Q: What surface is there for a minibinder to cover on this Peptidase M15A C-terminal domain-containing protein?

The target sequence: MQLTENFNKSEFECKDGSVMPYSVLQNVKELAKNLQVLRDYLGVPITLTNGYRSPHYNDVVLPSRGYKTSKNSQHKKGKAGDIKAQGKSPLQVKSAIEHLIATGKMKQGGVGIYKTFIHYDIRGYRARWDYR

The starting binder, 83 residues long: MSSSSRAGNLTAADRARLRRVRREQMRRLRRAARRHGKSGRIRPIEDEFRDRVAAAVDGGDLTVDEMVEAQRSAAAAILRSLQ

Backbone model:
């Protein structure tokens, strides 16, 4: 199911194959629109490394593999993506997201910068963290 | 002098502390990998550490102390898998 010009629903699917509830799919559609704005601005392909994480996957499966996951993760709502942009550093991607948020072209949310990727979510209020 | 800062509201001192702990844990992991003859696995090990921490903190609602613990817990889990 194509959500925008460059983003398909399959790119946001939970890695455990869980079906997206309707409410989650609505959030994923909104997230994809925001990522499309970012993609158009950067002019390069964007890869998602993580999209929707079902409550079972986030709270049971990943912890059974030794991951300590957040109970309040925006990934559980389909509101978050962990992304890389081809040929751009995480800092370049963060700067683009901040500019687009500041100019009203992307929805305000969480922006977490990591060494190799950016977390972006559409929570509707500002949250920032740095784990490089 | 406990910090109650959360991920969405970190001070410069909090960020510096988190970076210092991350570097310490990375050094532990690299040293352990070499000791166990797994130097070729260092990059995957570093990536796994980052992935474990990212999944722990992406709610944006942890205190600084909880984020430090998330880093230490992630490193400890990987160290156990190297044995």
């Amino acid at each position: 199911m194509q959500l925008t010009e460059n983003f398909n629903k399959s790119e946001f699917e939970c890695k455990d194959g869980s079906v997206m509830p309707y409410s989650v799919l609505q959030n994923v559609k909104e997230l994809a629109k925001n990522l499309q704005v970012l993609r158009d601005y950067l002019g390069v392909p964007i890869t998602l490394t993580n999209g929707y994480r079902s409550p079972h996957y986030n709270d049971v499966v990943l912890p059974s593999r030794g991951y300590k996951t957040s109970k309040n993760s925006q990934h559980k709502k389909g509101k978050a993506g962990d992304i890389k942009a081809q040929g751009k550093s995480p800092l370049q991607v963060k700067s683009a997201i901040e500019h687009l948020i500041a100019t009203g072209k992307m929805k305000q949310g969480g922006v977490g910068i990591y060494k190799t990727f950016i977390h972006y979510d559409i929570r509707g209020y500002r949250a920032r963290w740095d784990y490089r | 002098m406990s910090s109650s800062s959360r991920a969405g509201n970190l001070t410069a001192a909090d960020r510096a502390r988190l970076r210092r702990v991350r570097r310490e844990q990375m050094r532990r992991l690299r040293r352990a990998a070499r000791r166990h003859g797994k130097s070729g696995r260092i990059r995957p090990i570093e990536d796994e550490f980052r992935d474990r921490v990212a999944a722990a903190v992406d709610g944006g609602d942890l205190t600084v102390d909880e984020m430090v613990e998330a880093q230490r817990s992630a490193a400890a889990a990987i160290l156990r898998s190297l044995q």

A: The site is mostly loops and strands. It mixes aromatic side chains (Y67, Y114, F117, W129, Y131) with basic ones (R53, K68, K84, R128) and a polar stretch around S70. Nothing here has been made or tested, and both structures and binding effects are predictions.

Q: The first candidate carries R22Y, in binder helix 1. What does the arginine touch, and what's the binding verdict?

A: The starting design has no reliable pose, so its contacts are unknown. The verdict is unfavorable: weaker predicted binding. The candidate cannot be placed reliably either, leaving the drop unexplained. The start remains the working design.

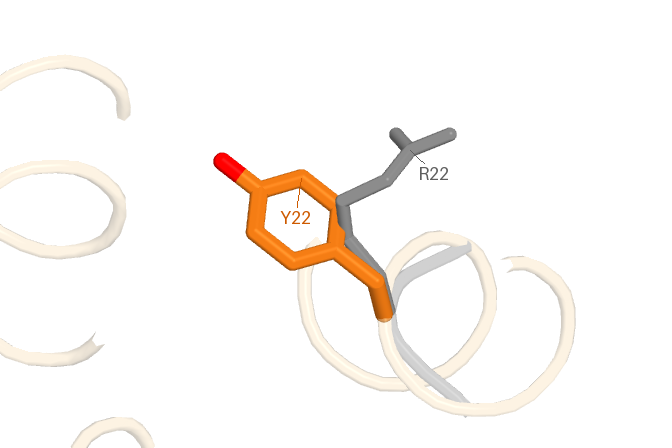
R22Y, with the old binder overlaid on the new pose and no target residue near enough to draw; close-ups show old side chains in gray, new ones in orange and target residues in blue. Only one of the repeated predictions is pictured each time, with dashes for its possible hydrogen bonds; the discussion ignores those that don't recur across predictions.

Q: R50V+R52H replaces two helix 2 arginines, also without known contacts. Would the binder bind better or worse?

A: Far better, by prediction, and this becomes the working design. A pose emerges with binder V50 against target Y114 and F117, and binder H52 against target Y67. Shedding positive charge may suit this basic surface, and both new side chains can pack on rings, but their contributions cannot be separated.

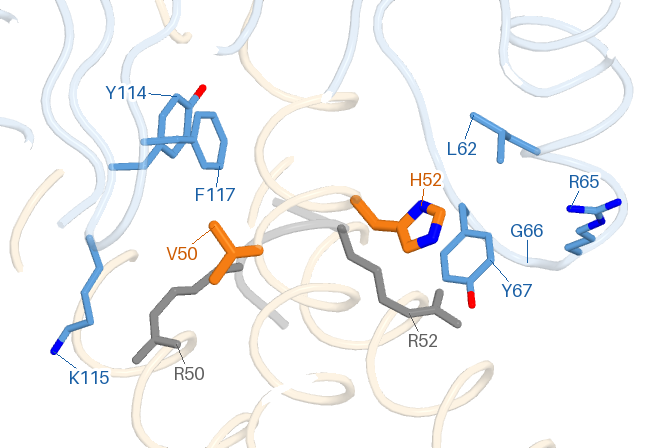
R50V+R52H with target Y67, Y114 and F117.

Q: Binder A55 makes a backbone hydrogen bond with target S70, and binder R80 grazes target R65 and G66. Would A55L+R80Y leave it binding any differently from the working design?

A: Yes, much more weakly in the prediction. The new leucine keeps that bond and meets target R53 and L62, while the tyrosine finds no lasting partner. Binder V50 loses target Y114 and F117, so the leucine's bulk may be displacing helix 2.

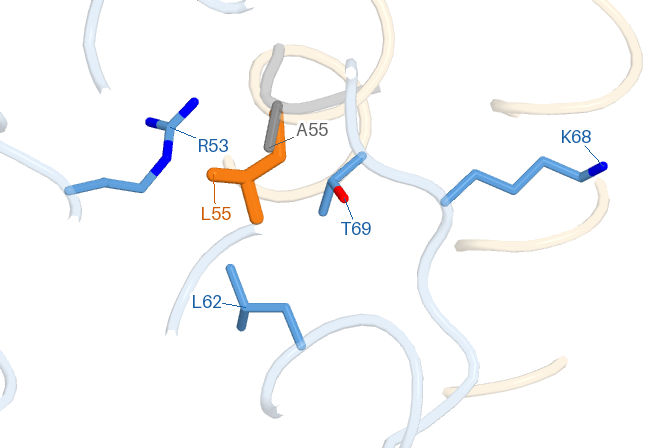
A55L with target R53, L62, K68 and T69.

Q: Binder R22 lies against target Y131 and hydrogen-bonds to the backbone of target R132. Binder G59, in a loop, bonds through its backbone to target S70. Briefly: R22I+G59D and binding?

A: The pair is predicted to impair it severely, and no reliable pose remains. Isoleucine cannot make arginine's side-chain bond, and aspartate may strain a turn suited to glycine. Either could be responsible.

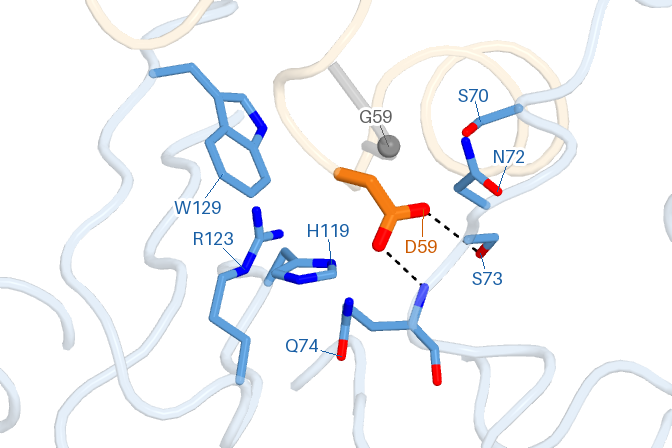
G59D with target S70, N72, S73 and R123.

Q: Binder D61, in the same loop, hydrogen-bonds to target S70 and the K71 backbone, and rests against target S70 and N72. What's the verdict on D61N?

A: Unfavorable: much weaker computed binding. Asparagine holds no steady contact, and binder R22 and V50 lose packing elsewhere. Since the shape hardly changes, the site probably needs the carboxylate, a charged acceptor for hydroxyl and backbone NH groups.

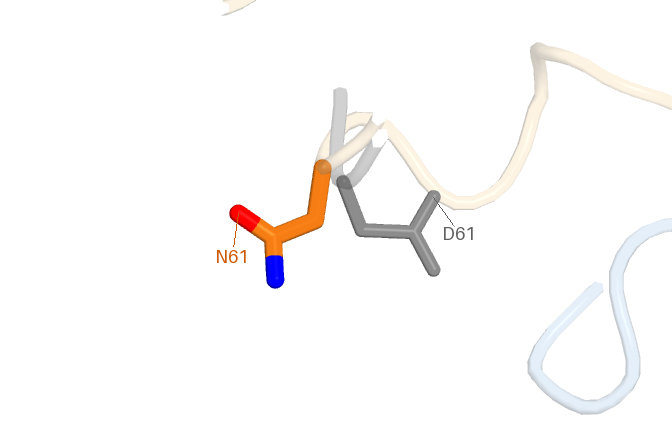
D61N, with the old binder overlaid on the new pose and no target residue within drawing range.

Q: Binder A55 has its backbone bond with target S70, and E66 in helix 3 leans on target K68. Better or worse after A55L+E66G?

A: Worse, the predictions suggest. The leucine reaches target R53, L62, Y67 and T69, but the glycine contributes no contact and binder D61 lets go of target S70. Crowding is again plausible, though glycine could also loosen helix 3.

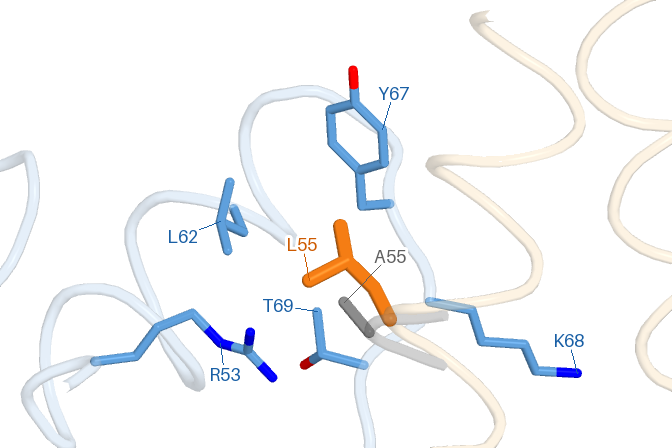
A55L with target R53, L62, Y67 and T69.

Q: Binder G8, in the opening loop, has no lasting target contact. Would G8D change binding?

A: Yes, the binder is expected to bind more strongly, and this becomes the working design. The aspartate only brushes target R128, while binder R22 gains a hydrogen bond to the target Y131 backbone. Negative charge near an arginine may help, although so light a contact explains little.

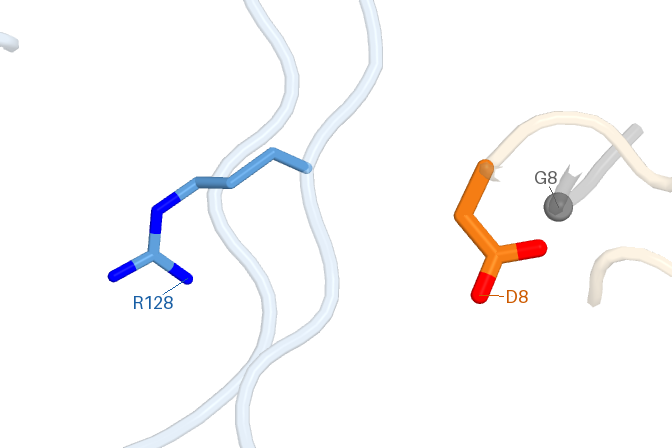
G8D with target R128.

Q: Binder R22 now bonds to the backbone of target Y131 and R132, and packs against Y131. Briefly: R22V and binding?

A: It sharply impairs predicted binding. Valine scarcely reaches target Y131 and cannot donate side-chain hydrogen bonds. As the only replacement, it suggests that arginine's length and polar tip matter here.

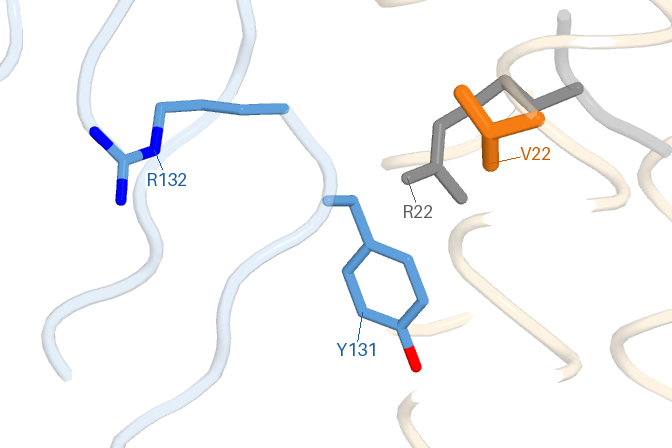
R22V with target Y131 and R132.

Q: Binder R30 sits near the like charge of target K115, and binder D47 forms a salt bridge with target K84. What's the verdict on R30D+D47Y?

A: Unfavorable: much weaker modelled binding. The new aspartate finds no steady partner, and the tyrosine lies against target T116. The pose shifts, breaking binder R22's hold on target Y131. Losing the K84 bridge may outweigh any relief from repulsion.

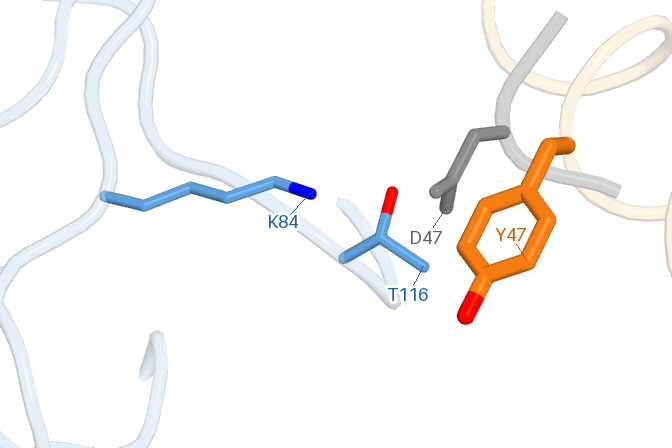
D47Y with target K84 and T116.

Q: Binder D51 bridges to target K15 and hydrogen-bonds to target N50, but sits near target D82. Binder M67 packs against target Y131. Better or worse after D51L+M67V?

A: Better, as predicted, and both replacements join the working design. The leucine packs against target N50 and F117, while the valine only skims target Y131. Trading an acid near another acid for nonpolar packing may repay the lost salt bridge, but neither replacement appears alone.

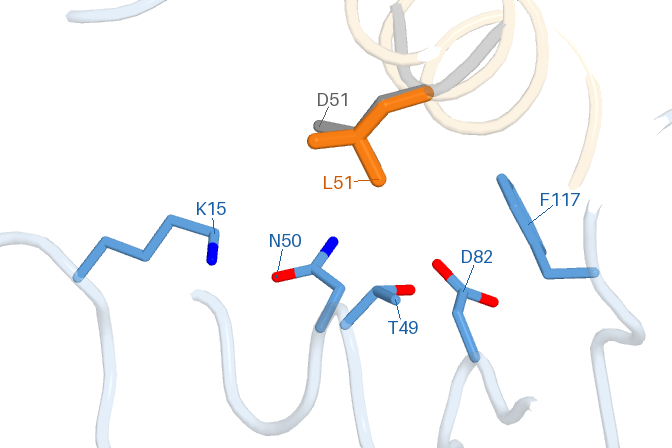
D51L with target K15, N50, D82 and F117.

Q: Binder L18 rests on target Y131, and binder A55 retains its backbone bond with target S70. Would L18Q+A55L bind any differently?

A: Yes, far more weakly by prediction, with no trustworthy pose. Glutamine makes a nonpolar contact polar. A55L has now featured in three weaker candidates, which casts suspicion on it, though always in company.

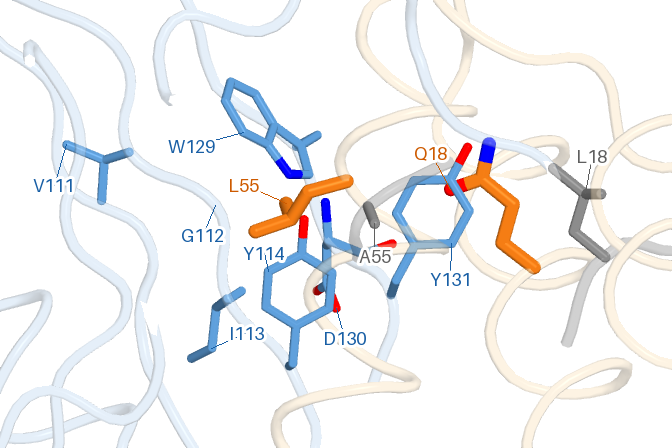
L18Q+A55L overlaid on the earlier pose, with target Y114, W129 and Y131.

Q: Binder E46 just grazes target K115, and binder L62 just grazes target T69. Briefly: E46L+L62F and binding?

A: No real effect is predicted, so the working design stays. The new leucine has no steady contact, and the phenylalanine packs on target W129. Binder A7, D8 and L18 lose packing while other residues gain some, so the changes may cancel.

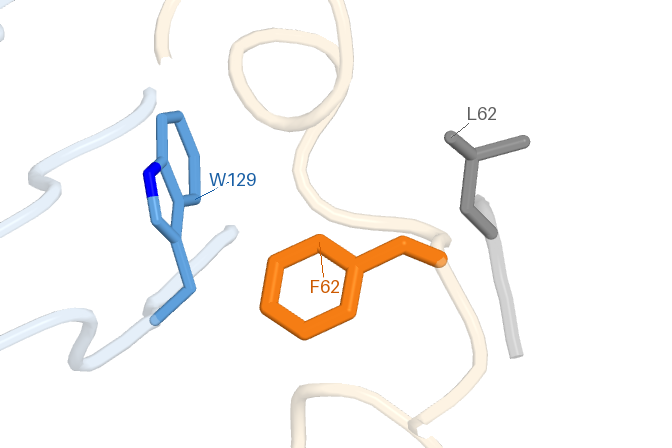
L62F with target W129, the old binder overlaid on the new pose.

Q: Binder D8 now packs against target A127 and R128 and bonds to the R128 backbone. Binder H52 lies on target Y67. What's the verdict on D8S+H52R?

A: Unfavorable: weaker expected binding. Serine loses the aspartate's contacts. Arginine keeps target Y67 and bonds to the target R65 backbone, but binder A74 and A77 come off Y67. The arginine may disturb packing around that ring, or the lost acid may be the cost.

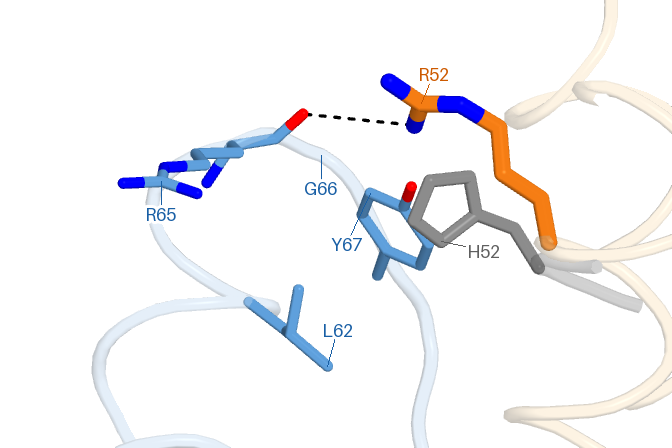
H52R with target R65, G66 and Y67.

Q: Binder V50 packs against target Y114 and F117. Binder D58 bridges to target R53, hydrogen-bonds to target S73, and bonds through its backbone to target R123. Better or worse after V50L+D58L?

A: Much worse, apparently: the prediction no longer settles on a pose. Leucine at 58 can make neither the salt bridge nor the side-chain hydrogen bond, a likely cause, though leucine at 50 might also fit poorly.

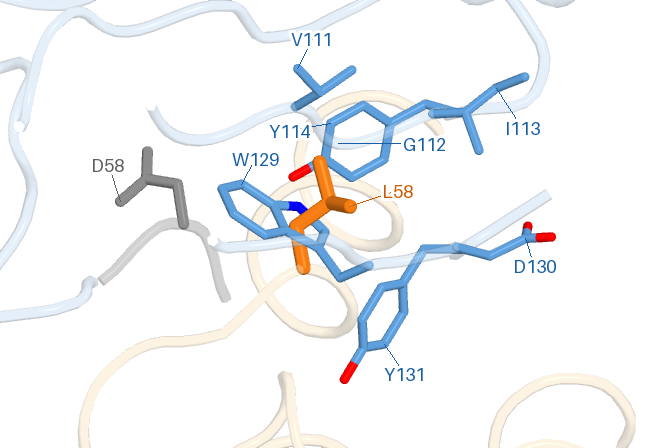
D58L overlaid on the earlier pose, with target Y114, W129 and Y131.

Q: Binder A56 lightly touches target K68, T69 and S70, and binder D58 has those same polar links. Would A56H+D58F bind any differently?

A: Yes, it is computed to bind far more weakly, without a dependable pose. Losing the acid at 58 is common to this candidate and the previous one, although histidine may also crowd the target loop.

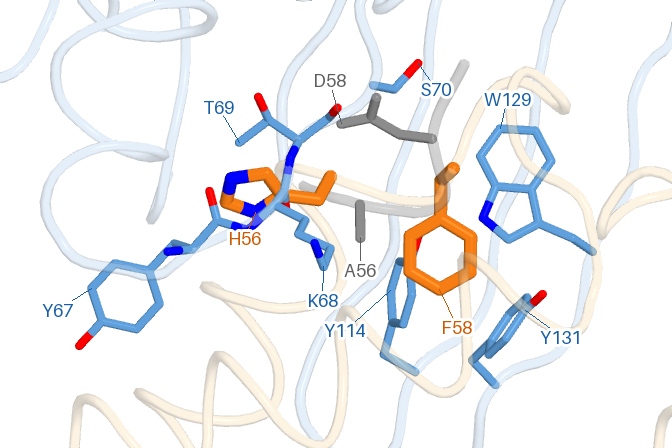
A56H+D58F overlaid on the earlier pose, with target Y67, K68, T69 and S70.

Q: Binder A7 packs on target W129, and binder L18 on target Y131. Briefly: A7V+L18I and binding?

A: The pair greatly impairs it in the model. Both new side chains rest on target Y131, while binder D8 loses its packing on target R128 and binder R22 its bond to the Y131 backbone. Branching close to the backbone may upset the local fit.

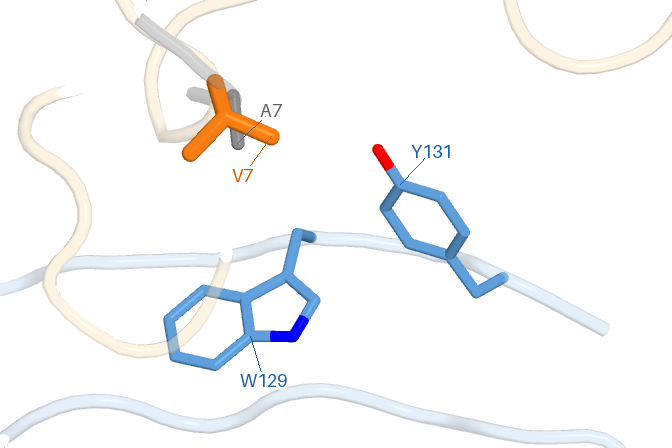
A7V with target W129 and Y131.

Q: Binder D61 grips the target's S70 to N72 stretch, and binder A70 packs against target K68. What's the verdict on D61W+A70D?

A: Unfavorable: far weaker predicted binding, and no clear pose. Tryptophan removes the carboxylate, which D61N already suggests is needed. That leaves the effect of A70D unknown.

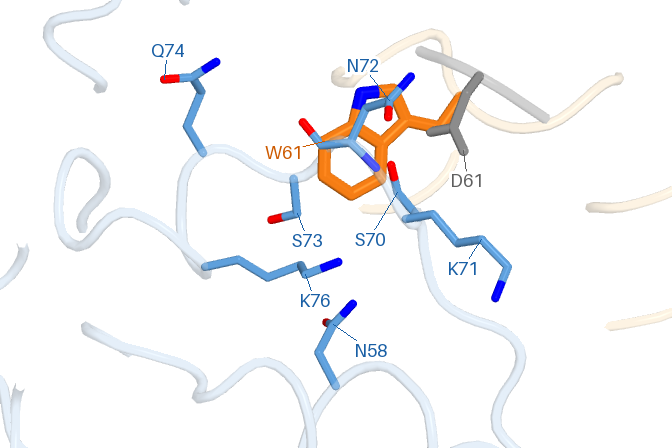
D61W overlaid on the earlier pose, with target S70, K71 and N72.

Q: Binder E46 brushes target K115, and binder E69 has no steady target contact. Better or worse after E46D+E69L?

A: Much worse, according to the prediction, and the pose becomes uncertain. Such sparse contacts do not explain it. An effect on the binder's own helices is possible.

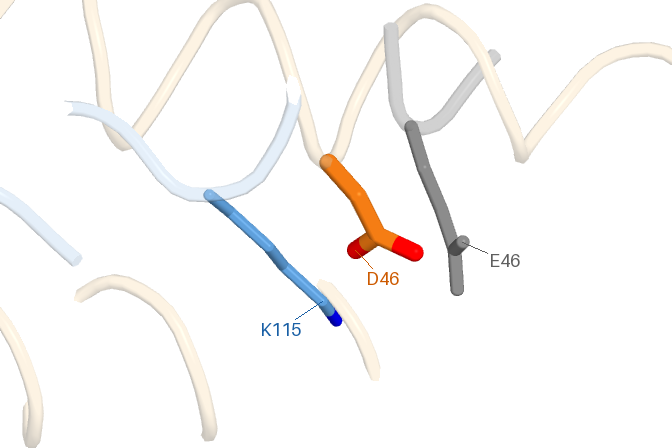
E46D overlaid on the earlier pose, with target K115.

Q: Which design comes out best overall?

A: The one carrying G8D, R50V, D51L, R52H and M67V. It is predicted to bind far better than the start, with a confidently modelled interface.

Its sequence: MSSSSRADNLTAADRARLRRVRREQMRRLRRAARRHGKSGRIRPIEDEFVLHVAAAVDGGDLTVDEVVEAQRSAAAAILRSLQ

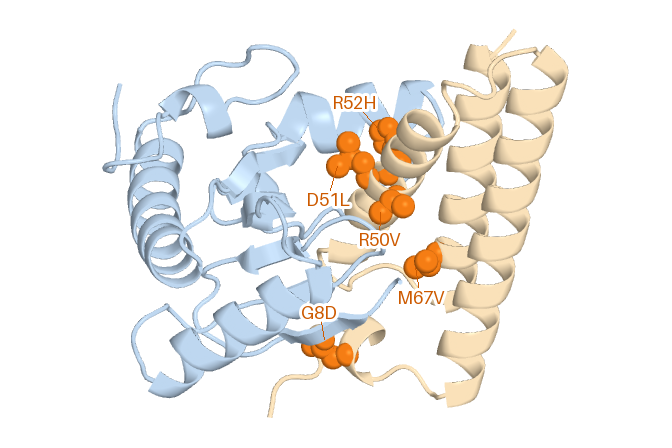
The final complex, with the target pale blue, the binder pale orange and side chains that differ from the start as orange spheres.

Q: What does this target want from a binder?

A: The predictions favor nonpolar packing on its aromatic rings, framed by well-placed polar groups. Binder V50, L51, A54 and V57 cover the patch around target Y114 and F117. Binder H52, A74, A77 and I78 surround target Y67, while binder A7 and L18 meet target W129 and Y131, respectively.

The clearest requirements, each supported by a single replacement, are aspartate at binder 61 for the target's S70 loop and arginine at binder 22 for the backbone of target Y131 and R132. Aspartate at binder 8, beside target R128, also helps. Paired replacements suggest keeping binder D58 for target R53 and binder D47 for target K84.

The predictions also lean toward small residues at binder 7, 55, 56 and 59, and away from the original arginines at 50 and 52, though that evidence comes from pairs too. They argue against stripping out the acidic anchors or adding bulk just to gain contacts, since a new contact often comes at the expense of others.